The target is a DUF4440 domain-containing protein from Bacteroidota.

Target sequence: MKSQLEDQTTQAIQAILDRFVTVWNQKEVEAFGELFTKNAEFIDVVGQVALGKAAIKQQHEFPFTVVMKQAVLELKNLYARALKADLVMVSGNWKVEGSLTPDGKPLPTRNGVIQFVLELLDNQWKILLVHNSDNALPYDRQETFLEKK

Starting minibinder sequence: MISRAEKERRLRTLAGFFDINLLYRIQEYLKSGGSDKEKFLKEIRDFIESYSKAFEEILNIKEER

In silico complex, binder last:
């Protein structure tokens, strides 16, 4: 993971995000929820907002058991930067392979952008915010306003 | 049995994945240059049928009262 942080902080945050991927791939909803702060927020790829750890668990229960049960998540191009001493943002990309239709037929690989905000609480980093978006675009947008590169 | 709220959440989640994955299938066809129209149409029909059945299964779950 590329980082503006001290090495020890980078390693601690990388470990949390490695566990995020691991428990997501295991479809372990209880363990997945424990990565988050009590008042964390999760915005999923379809724009649904879960407020709080319990809501985040509930938000993932159905997808993990049906449409995503065979899917494999990977995080890539992660970049960590401090917002404050106890508040870090990580931005990067996700890829999901092995999605199935409800009747078990293969679906294309999906990919997108993900941002995490992590908070240091009681010497432990926990996820305060996840904002997730899919690169599939339903409409043409005003992308001409994003001409500066 | 599930609560009415949980049934609604499942319906919305399934609809979102239907929408997203339909876009990916269309994008695959367009990237291929439209080379096999009949294959694409069959895949779209099967895709729609699969989700239609999944929606029906959710709707048929008995609600808590």
């Amino acid at each position: 993971m590329k980082s503006q942080l001290e090495d020890q902080t980078t390693q601690a945050i990388q470990a949390i995000l490695d566990r995020f991927v691991t428990v997501w791939n295991q479809k372990e909803v209880e363990a997945f929820g424990e990565l988050f702060t009590k008042n964390a927020e999760f915005i999923d790829v379809v724009g649904q907002v879960a407020l709080g750890k319990a809501a985040i668990k509930q938000q993932h229960e159905f997808p993990f058991t049906v449409v995503m049960k065979q899917a494999v998540l990977e995080l890539k191009n992660l970049y960590a930067r401090a917002l404050k001493a106890d508040l870090v943002m990580v931005s990067g990309n996700w890829k999901v392979e092995g999605s199935l239709t409800p009747d078990g037929k293969p679906l294309p690989t999906r990919n997108g952008v993900i941002q995490f905000v992590l908070e240091l609480l009681d010497n432990q980093w926990k996820i305060l915010l996840v904002h997730n978006s899919d690169n599939a675009l339903p409409y043409d947008r005003q992308e001409t306003f994003l001409e500066k590169k | 049995m599930i609560s009415r709220a949980e049934k609604e959440r499942r319906l919305r989640t399934l609809a979102g994945f239907f929408d997203i994955n339909l876009l990916y299938r269309i994008q695959e066809y367009l990237k291929s240059g439209g080379s096999d129209k009949e294959k694409f149409l069959k895949e779209i029909r099967d895709f729609i049928e699969s989700y239609s059945k999944a929606f029906e299964e959710i709707l048929n779950i008995k609600e808590e009262r």

All structures here are computed, so every effect on binding is a prediction rather than a measurement.

Is Leu23→Ala, which shortens a side chain on the binder's first helix that rests against target Ala136, Leu137 and Pro138, a gain, a loss or a wash? The prediction is a wash, and the starting design remains the current lead. Alanine keeps only the Pro138 contact, suggesting that the others add little.

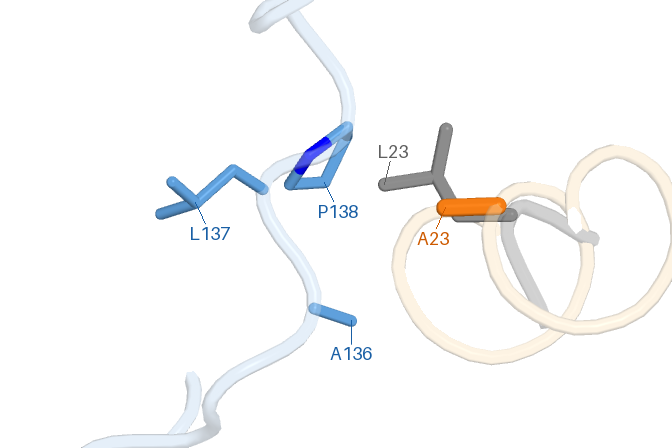
Leu23→Ala is shown with the old side chain gray, the new one orange, and target Ala136, Leu137 and Pro138 blue. Dashes in these pictures mark polar contacts in a single prediction; only those that persist from model to model count as bonds in the text.

On the binder's second helix, Ser50 hydrogen-bonds to both the backbone and side chain of target Asp103. Does Ser50→Ile leave affinity intact? No, predicted affinity drops, and the variant is set aside. It cannot be placed reliably on the target, but isoleucine has no hydroxyl and presumably forfeits those bonds.

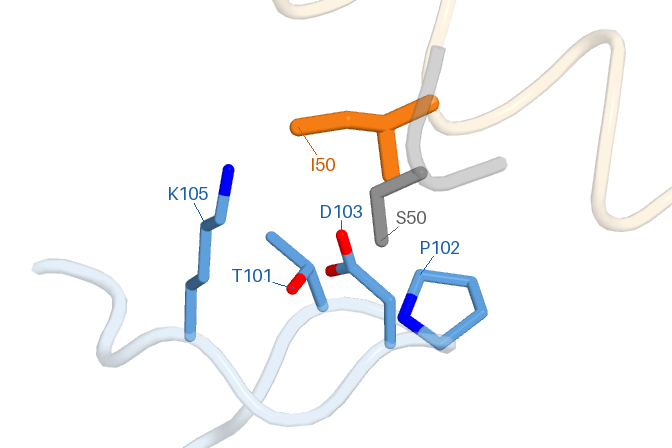
Ser50→Ile is shown with target Thr101, Pro102, Asp103 and Lys105.

Binder Tyr24, on the first helix, lies against target Pro108, Arg110, Asp134 and Ala136, and hydrogen-bonds to Asp134 and the Asn111 backbone. Is Tyr24→Leu likely to hurt the interaction? Yes, it is predicted to, so tyrosine stays. The variant's binding position is uncertain, though leucine plausibly replaces neither the ring's reach nor its hydroxyl.

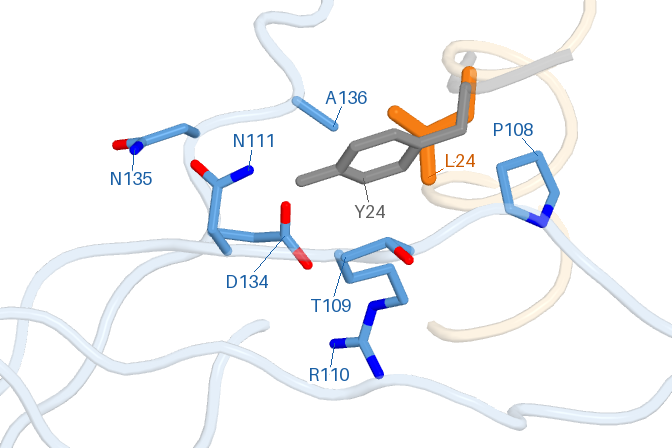
Tyr24→Leu is shown with target Pro108, Arg110, Asn111, Asp134 and Ala136.

Would you call Glu6→Tyr + Tyr24→Gln + Ala54→Val a gain, a loss or a wash? Besides Tyr24, it changes binder Glu6, near the like-charged target Glu61, and binder Ala54, which touches target Pro102. The computed result is a large loss, and nothing is kept. No dependable bound arrangement emerges. Removing the tyrosine is a reasonable suspect, but the other substitutions may contribute.

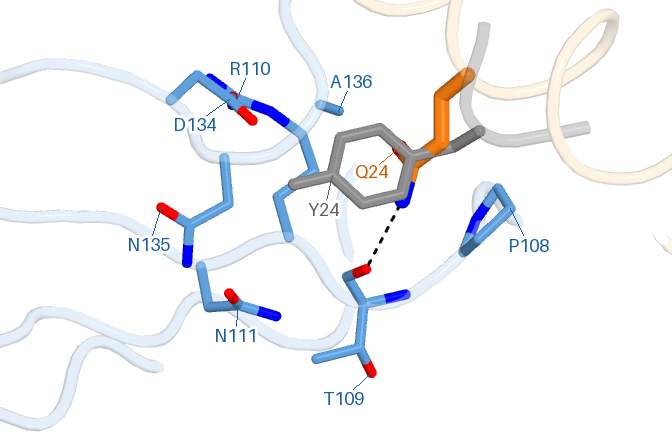
Tyr24→Gln is shown with target Pro108, Arg110, Asn111, Asp134 and Ala136.

Does Tyr51→Phe, where the second helix meets target Thr101 and Pro102, leave affinity unchanged? No, predicted affinity increases, and this variant becomes the current lead. Phenylalanine touches the same residues, so the contacts do not explain the gain. Perhaps the hydroxyl was costly to bury without a partner.

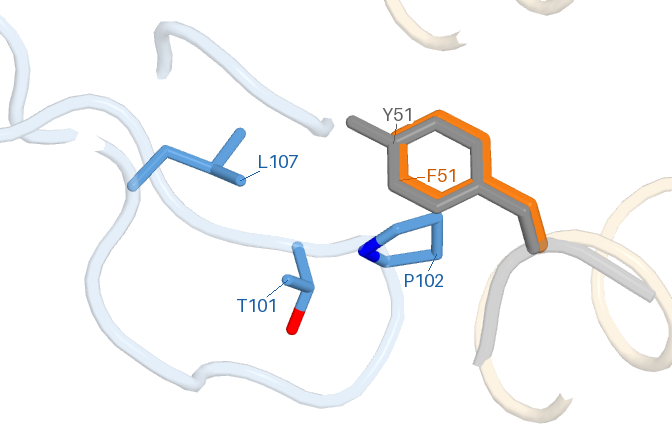
Tyr51→Phe is shown with target Thr101, Pro102 and Leu107.

In the current lead, Thr13 on the first helix sits against target Phe62 and Pro63. Would you expect Thr13→Ser to hurt? It is predicted to help, and is carried forward. Serine only grazes those residues and target Gln48. The backbone of binder Arg12 gains a hydrogen bond to Gln48, while binder Gln27 loses one to the backbone of target Leu137. The smaller side chain may let the helix settle differently.

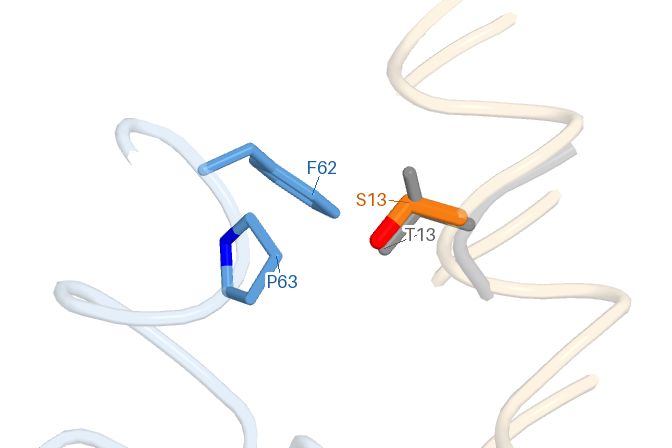
Thr13→Ser is shown with target Phe62 and Pro63.

What about Arg9→Gly, which removes a first-helix side chain leaning on target Gln58: gain, loss or wash? It is a predicted loss, so arginine stays. Glycine makes no lasting contact, although binder Gln27 regains its hydrogen bond. Lost packing and glycine's tendency to loosen helices could both matter.

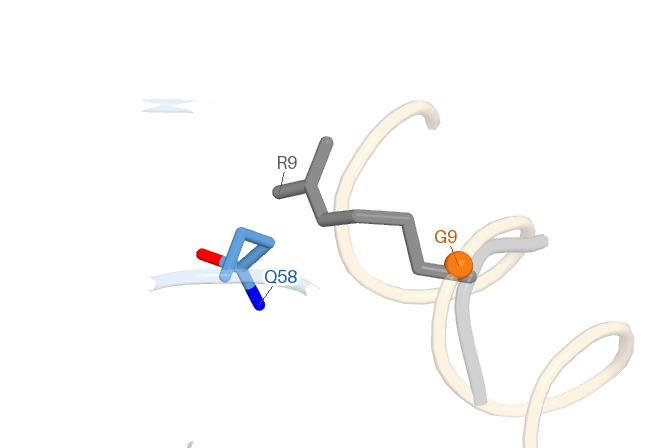
Arg9→Gly is shown with target Gln58.

Binder Ile58, on the second helix, touches target Phe62. Does affinity survive Ile58→Asn? Yes, modelled affinity is about the same, and the current lead stands. Asparagine loses the contact, but binder Leu14 now meets Phe62, possibly compensating.

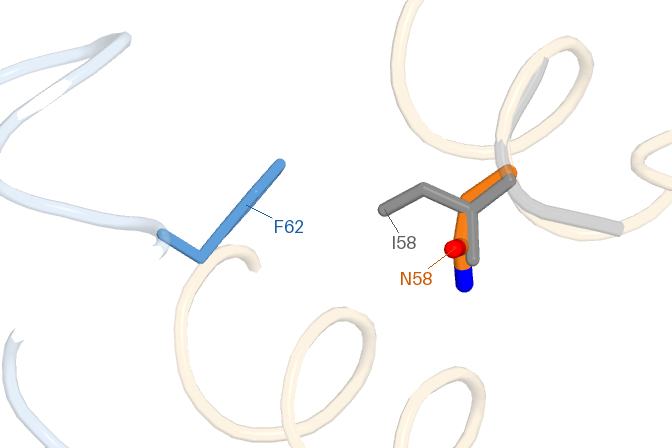
Ile58→Asn is shown with target Phe62.

Is Asp46→Glu likely to hurt, given that this second-helix aspartate forms a salt bridge with target Lys105? No, the predicted interaction stays about the same, and the substitution is not adopted. Glutamate forms the same bridge, so the flexible lysine seems to accommodate either length.

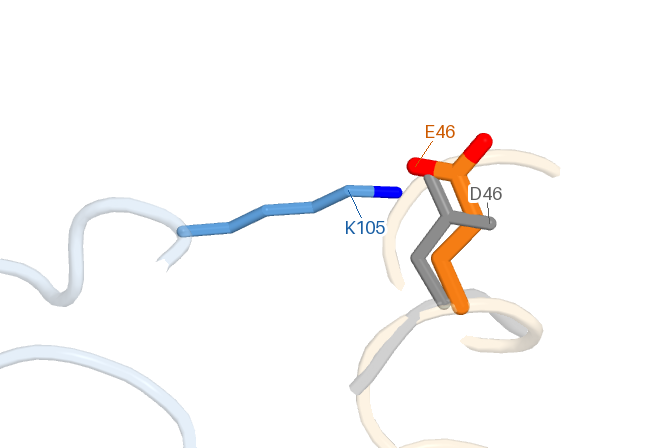
Asp46→Glu is shown with target Lys105.

Binder Asp19, on the first helix, only brushes target Val46. Is Asp19→Ala a gain, a loss or a wash? It is a predicted gain and joins the current lead. Alanine has no persistent contact; binder Leu23 settles against target Ala136, and binder Arg12 loses its backbone hydrogen bond. These shifts offer no clear explanation, but alanine favors helices and removes a charge beside a nonpolar residue, either of which might help.

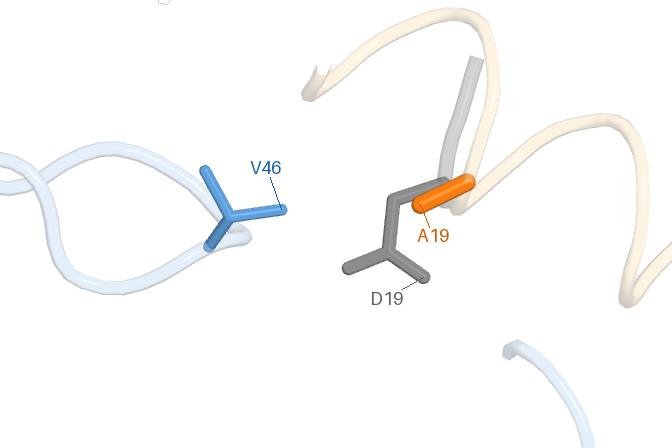
Asp19→Ala is shown with target Val46.

In this new lead, binder Asp46 no longer holds steadily to the target. Does Asp46→Glu leave affinity intact here? Yes, predicted affinity is essentially unchanged, and the current lead stays. Glutamate restores the salt bridge to target Lys105, suggesting that this bridge is worth little.

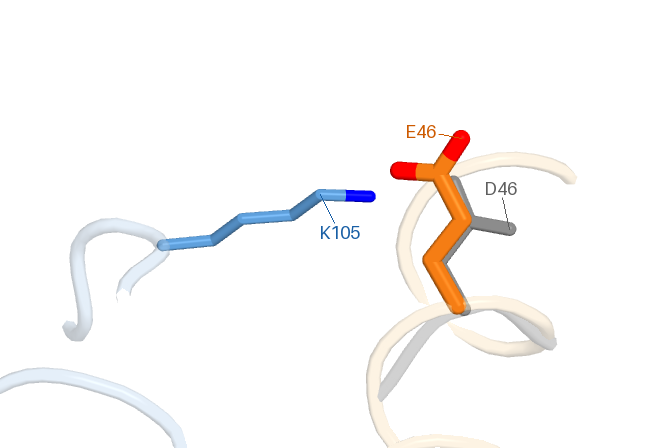
Asp46→Glu is shown with target Lys105.

Could Arg10→Val, where the first helix presses on target Phe62, hurt the interaction? Yes, predicted binding is far weaker, so arginine stays. Valine still touches Phe62 and binder Leu14 joins it, but binder Ile58 loses that contact. Binder Ser50 also loses its packing and backbone hydrogen bond with target Asp103. A short, branched side chain here may shift how both helices sit.

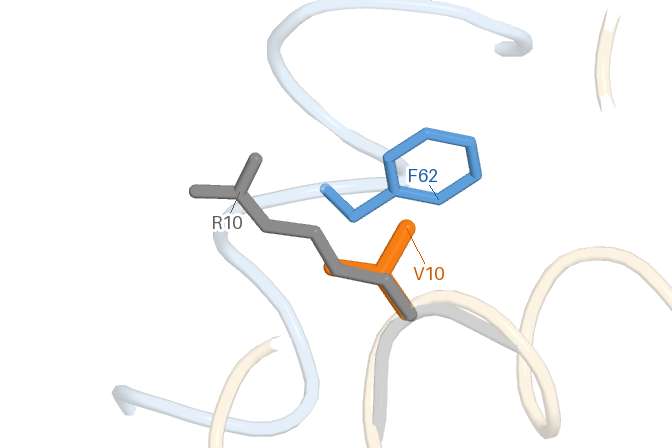
Arg10→Val is shown with target Phe62.

Binder Gly16 skims target Val46, binder Tyr24 holds its hydrogen bonds, and binder Phe47 rests on target Leu107. Is Gly16→Trp + Tyr24→Leu + Phe47→Tyr a gain, a loss or a wash? The prediction is a large loss, and the variant is dropped. Trp16 covers target Val45 and Val46, and Tyr47 keeps the Leu107 contact. Leu24 still touches target Pro108, Arg110 and Ala136 but makes no hydrogen bonds. That fits the earlier loss with leucine alone, though the three effects cannot be separated.

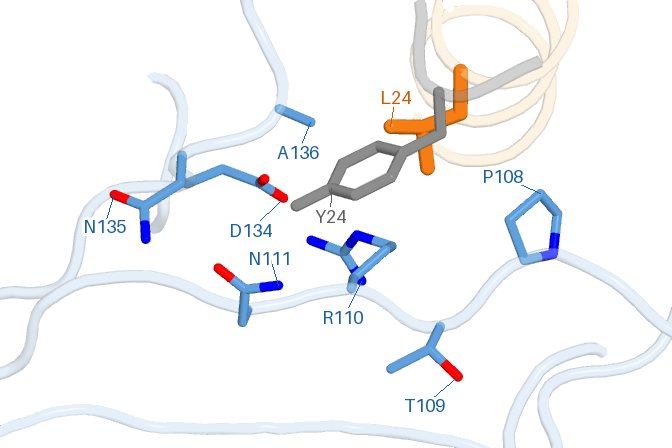
Tyr24→Leu is shown with target Pro108, Arg110, Asn111, Asp134 and Ala136.

Does Glu28→Asn + Asp46→Glu + Phe47→Ala leave affinity where it is? Beforehand, binder Glu28 and Phe47 touch target Pro108 and Leu107 respectively, while Asp46 has no stable partner. Predicted affinity rises, and all three substitutions are carried forward. Glu46 lies against target Lys105, while Asn28 and Ala47 only graze target Pro108 and Thr101 respectively. Binder Ser13 and Leu14 now pack against target Phe62, and binder Asn21 against Pro108. Less bulk may allow a closer fit, but no single substitution can take the credit.

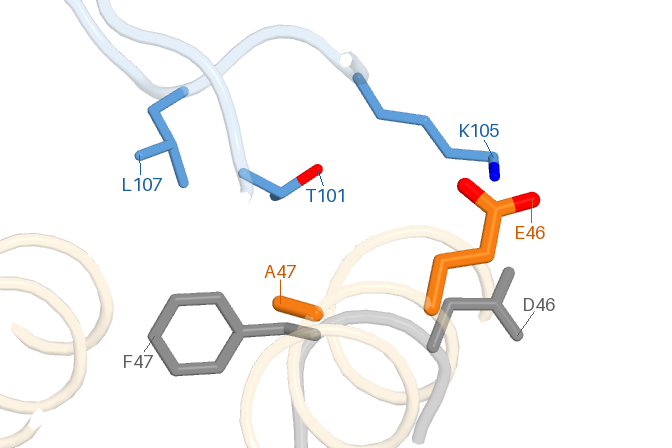
Phe47→Ala + Asp46→Glu is shown with target Thr101, Lys105 and Leu107.

Binder Phe51 now nestles among target Val67, Thr101, Pro102 and Leu107. Binder Glu6 lightly touches target Phe62, as binder Gln27 does target Asn135, Ala136 and Leu137. Is Glu6→Ser + Gln27→Met + Phe51→Leu likely to hurt? Yes, the predicted damage is large, and none is kept. Met27 packs against Ala136 and Leu137, but Ser6 and Leu51 make no sustained contact. Losing the ring's packing is a plausible cause, though it is not tested alone.

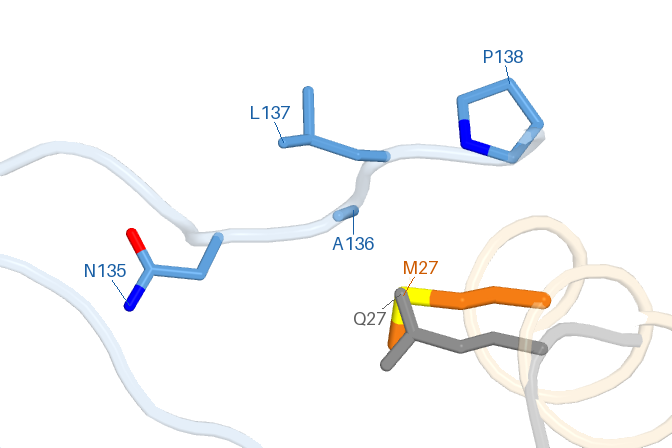
Gln27→Met is shown with target Asn135, Ala136, Leu137 and Pro138.

How does Asn21→Leu fare, where the first helix meets target Leu107 and Pro108: gain, loss or wash? It is a computed loss, so asparagine stays. Leucine keeps both contacts and adds target Arg110, so the contacts do not explain the result. A polar side chain may simply suit this spot better.

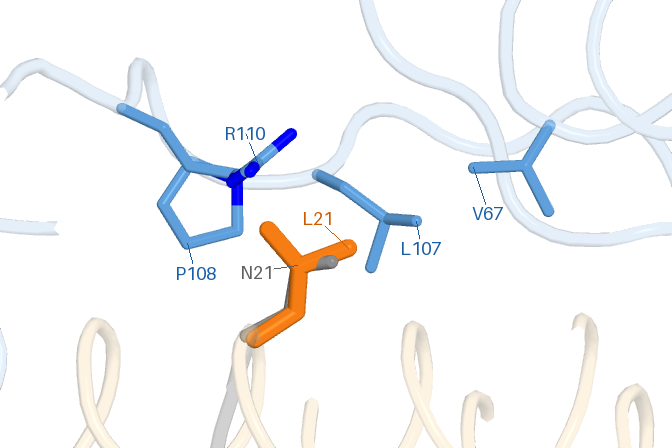
Asn21→Leu is shown with target Val67, Leu107, Pro108 and Arg110.

Binder Arg12 touches target Gln48, binder Phe17 sits on target Pro63, Val67 and Met68, and binder Leu23 brushes target Ala136 and Pro138. Does Arg12→Tyr + Phe17→Leu + Leu23→Gln leave affinity intact? No, predicted affinity falls sharply, and the current lead stands. The modelled complex is too uncertain to show new contacts. Taking the ring off a hydrophobic patch may be responsible, but the other substitutions could share the blame.

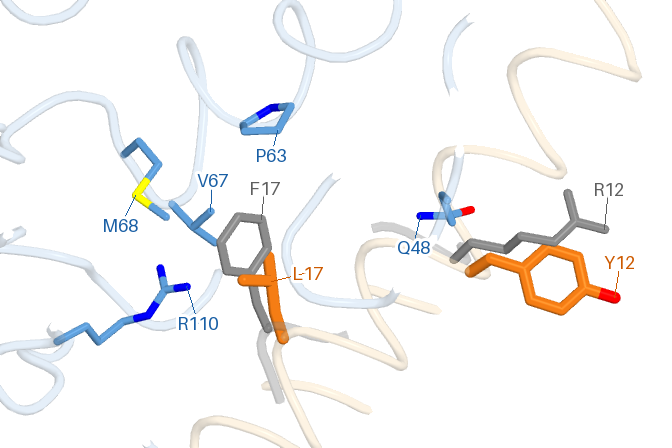
Phe17→Leu + Arg12→Tyr is shown with target Gln48, Pro63, Val67 and Met68.

The best design overall carries Thr13→Ser + Asp19→Ala + Glu28→Asn + Asp46→Glu + Phe47→Ala + Tyr51→Phe. It is predicted to bind far better than the start, with a confidently modelled interface.

Final sequence: MISRAEKERRLRSLAGFFAINLLYRIQNYLKSGGSDKEKFLKEIREAIESFSKAFEEILNIKEER

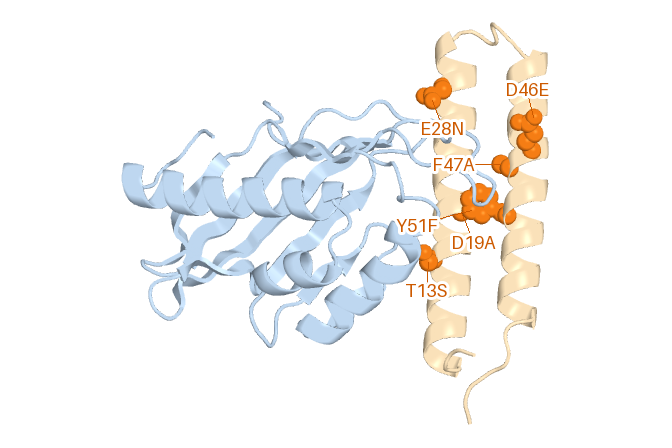
The final complex shows the target in pale blue, the binder in pale orange and the substituted side chains as orange spheres.

Against this target, the predictions favor tyrosine at binder position 24, where it combines packing with hydrogen bonds to target Asp134 and the Asn111 and Asn135 backbones. They also favor a small hydrogen-bonding side chain at position 50 for target Asp103, and phenylalanine at 51 beside target Thr101 and Pro102. Phenylalanine at 17 appears to suit target Pro63, Val67 and Met68, though that evidence comes from a combined variant.

Around these binder positions, the predictions favor arginines at 9 and 10 against target Gln58 and Phe62, serine at 13, alanine at 19 and asparagine at 21. Asn28, Glu46 and Ala47 are supported as a set. Positions 23 and 58 tolerate the single substitutions tried, and position 46 accepts either acid. The changes to avoid are replacing Tyr24, or putting glycine at 9, valine at 10, leucine at 21 or isoleucine at 50.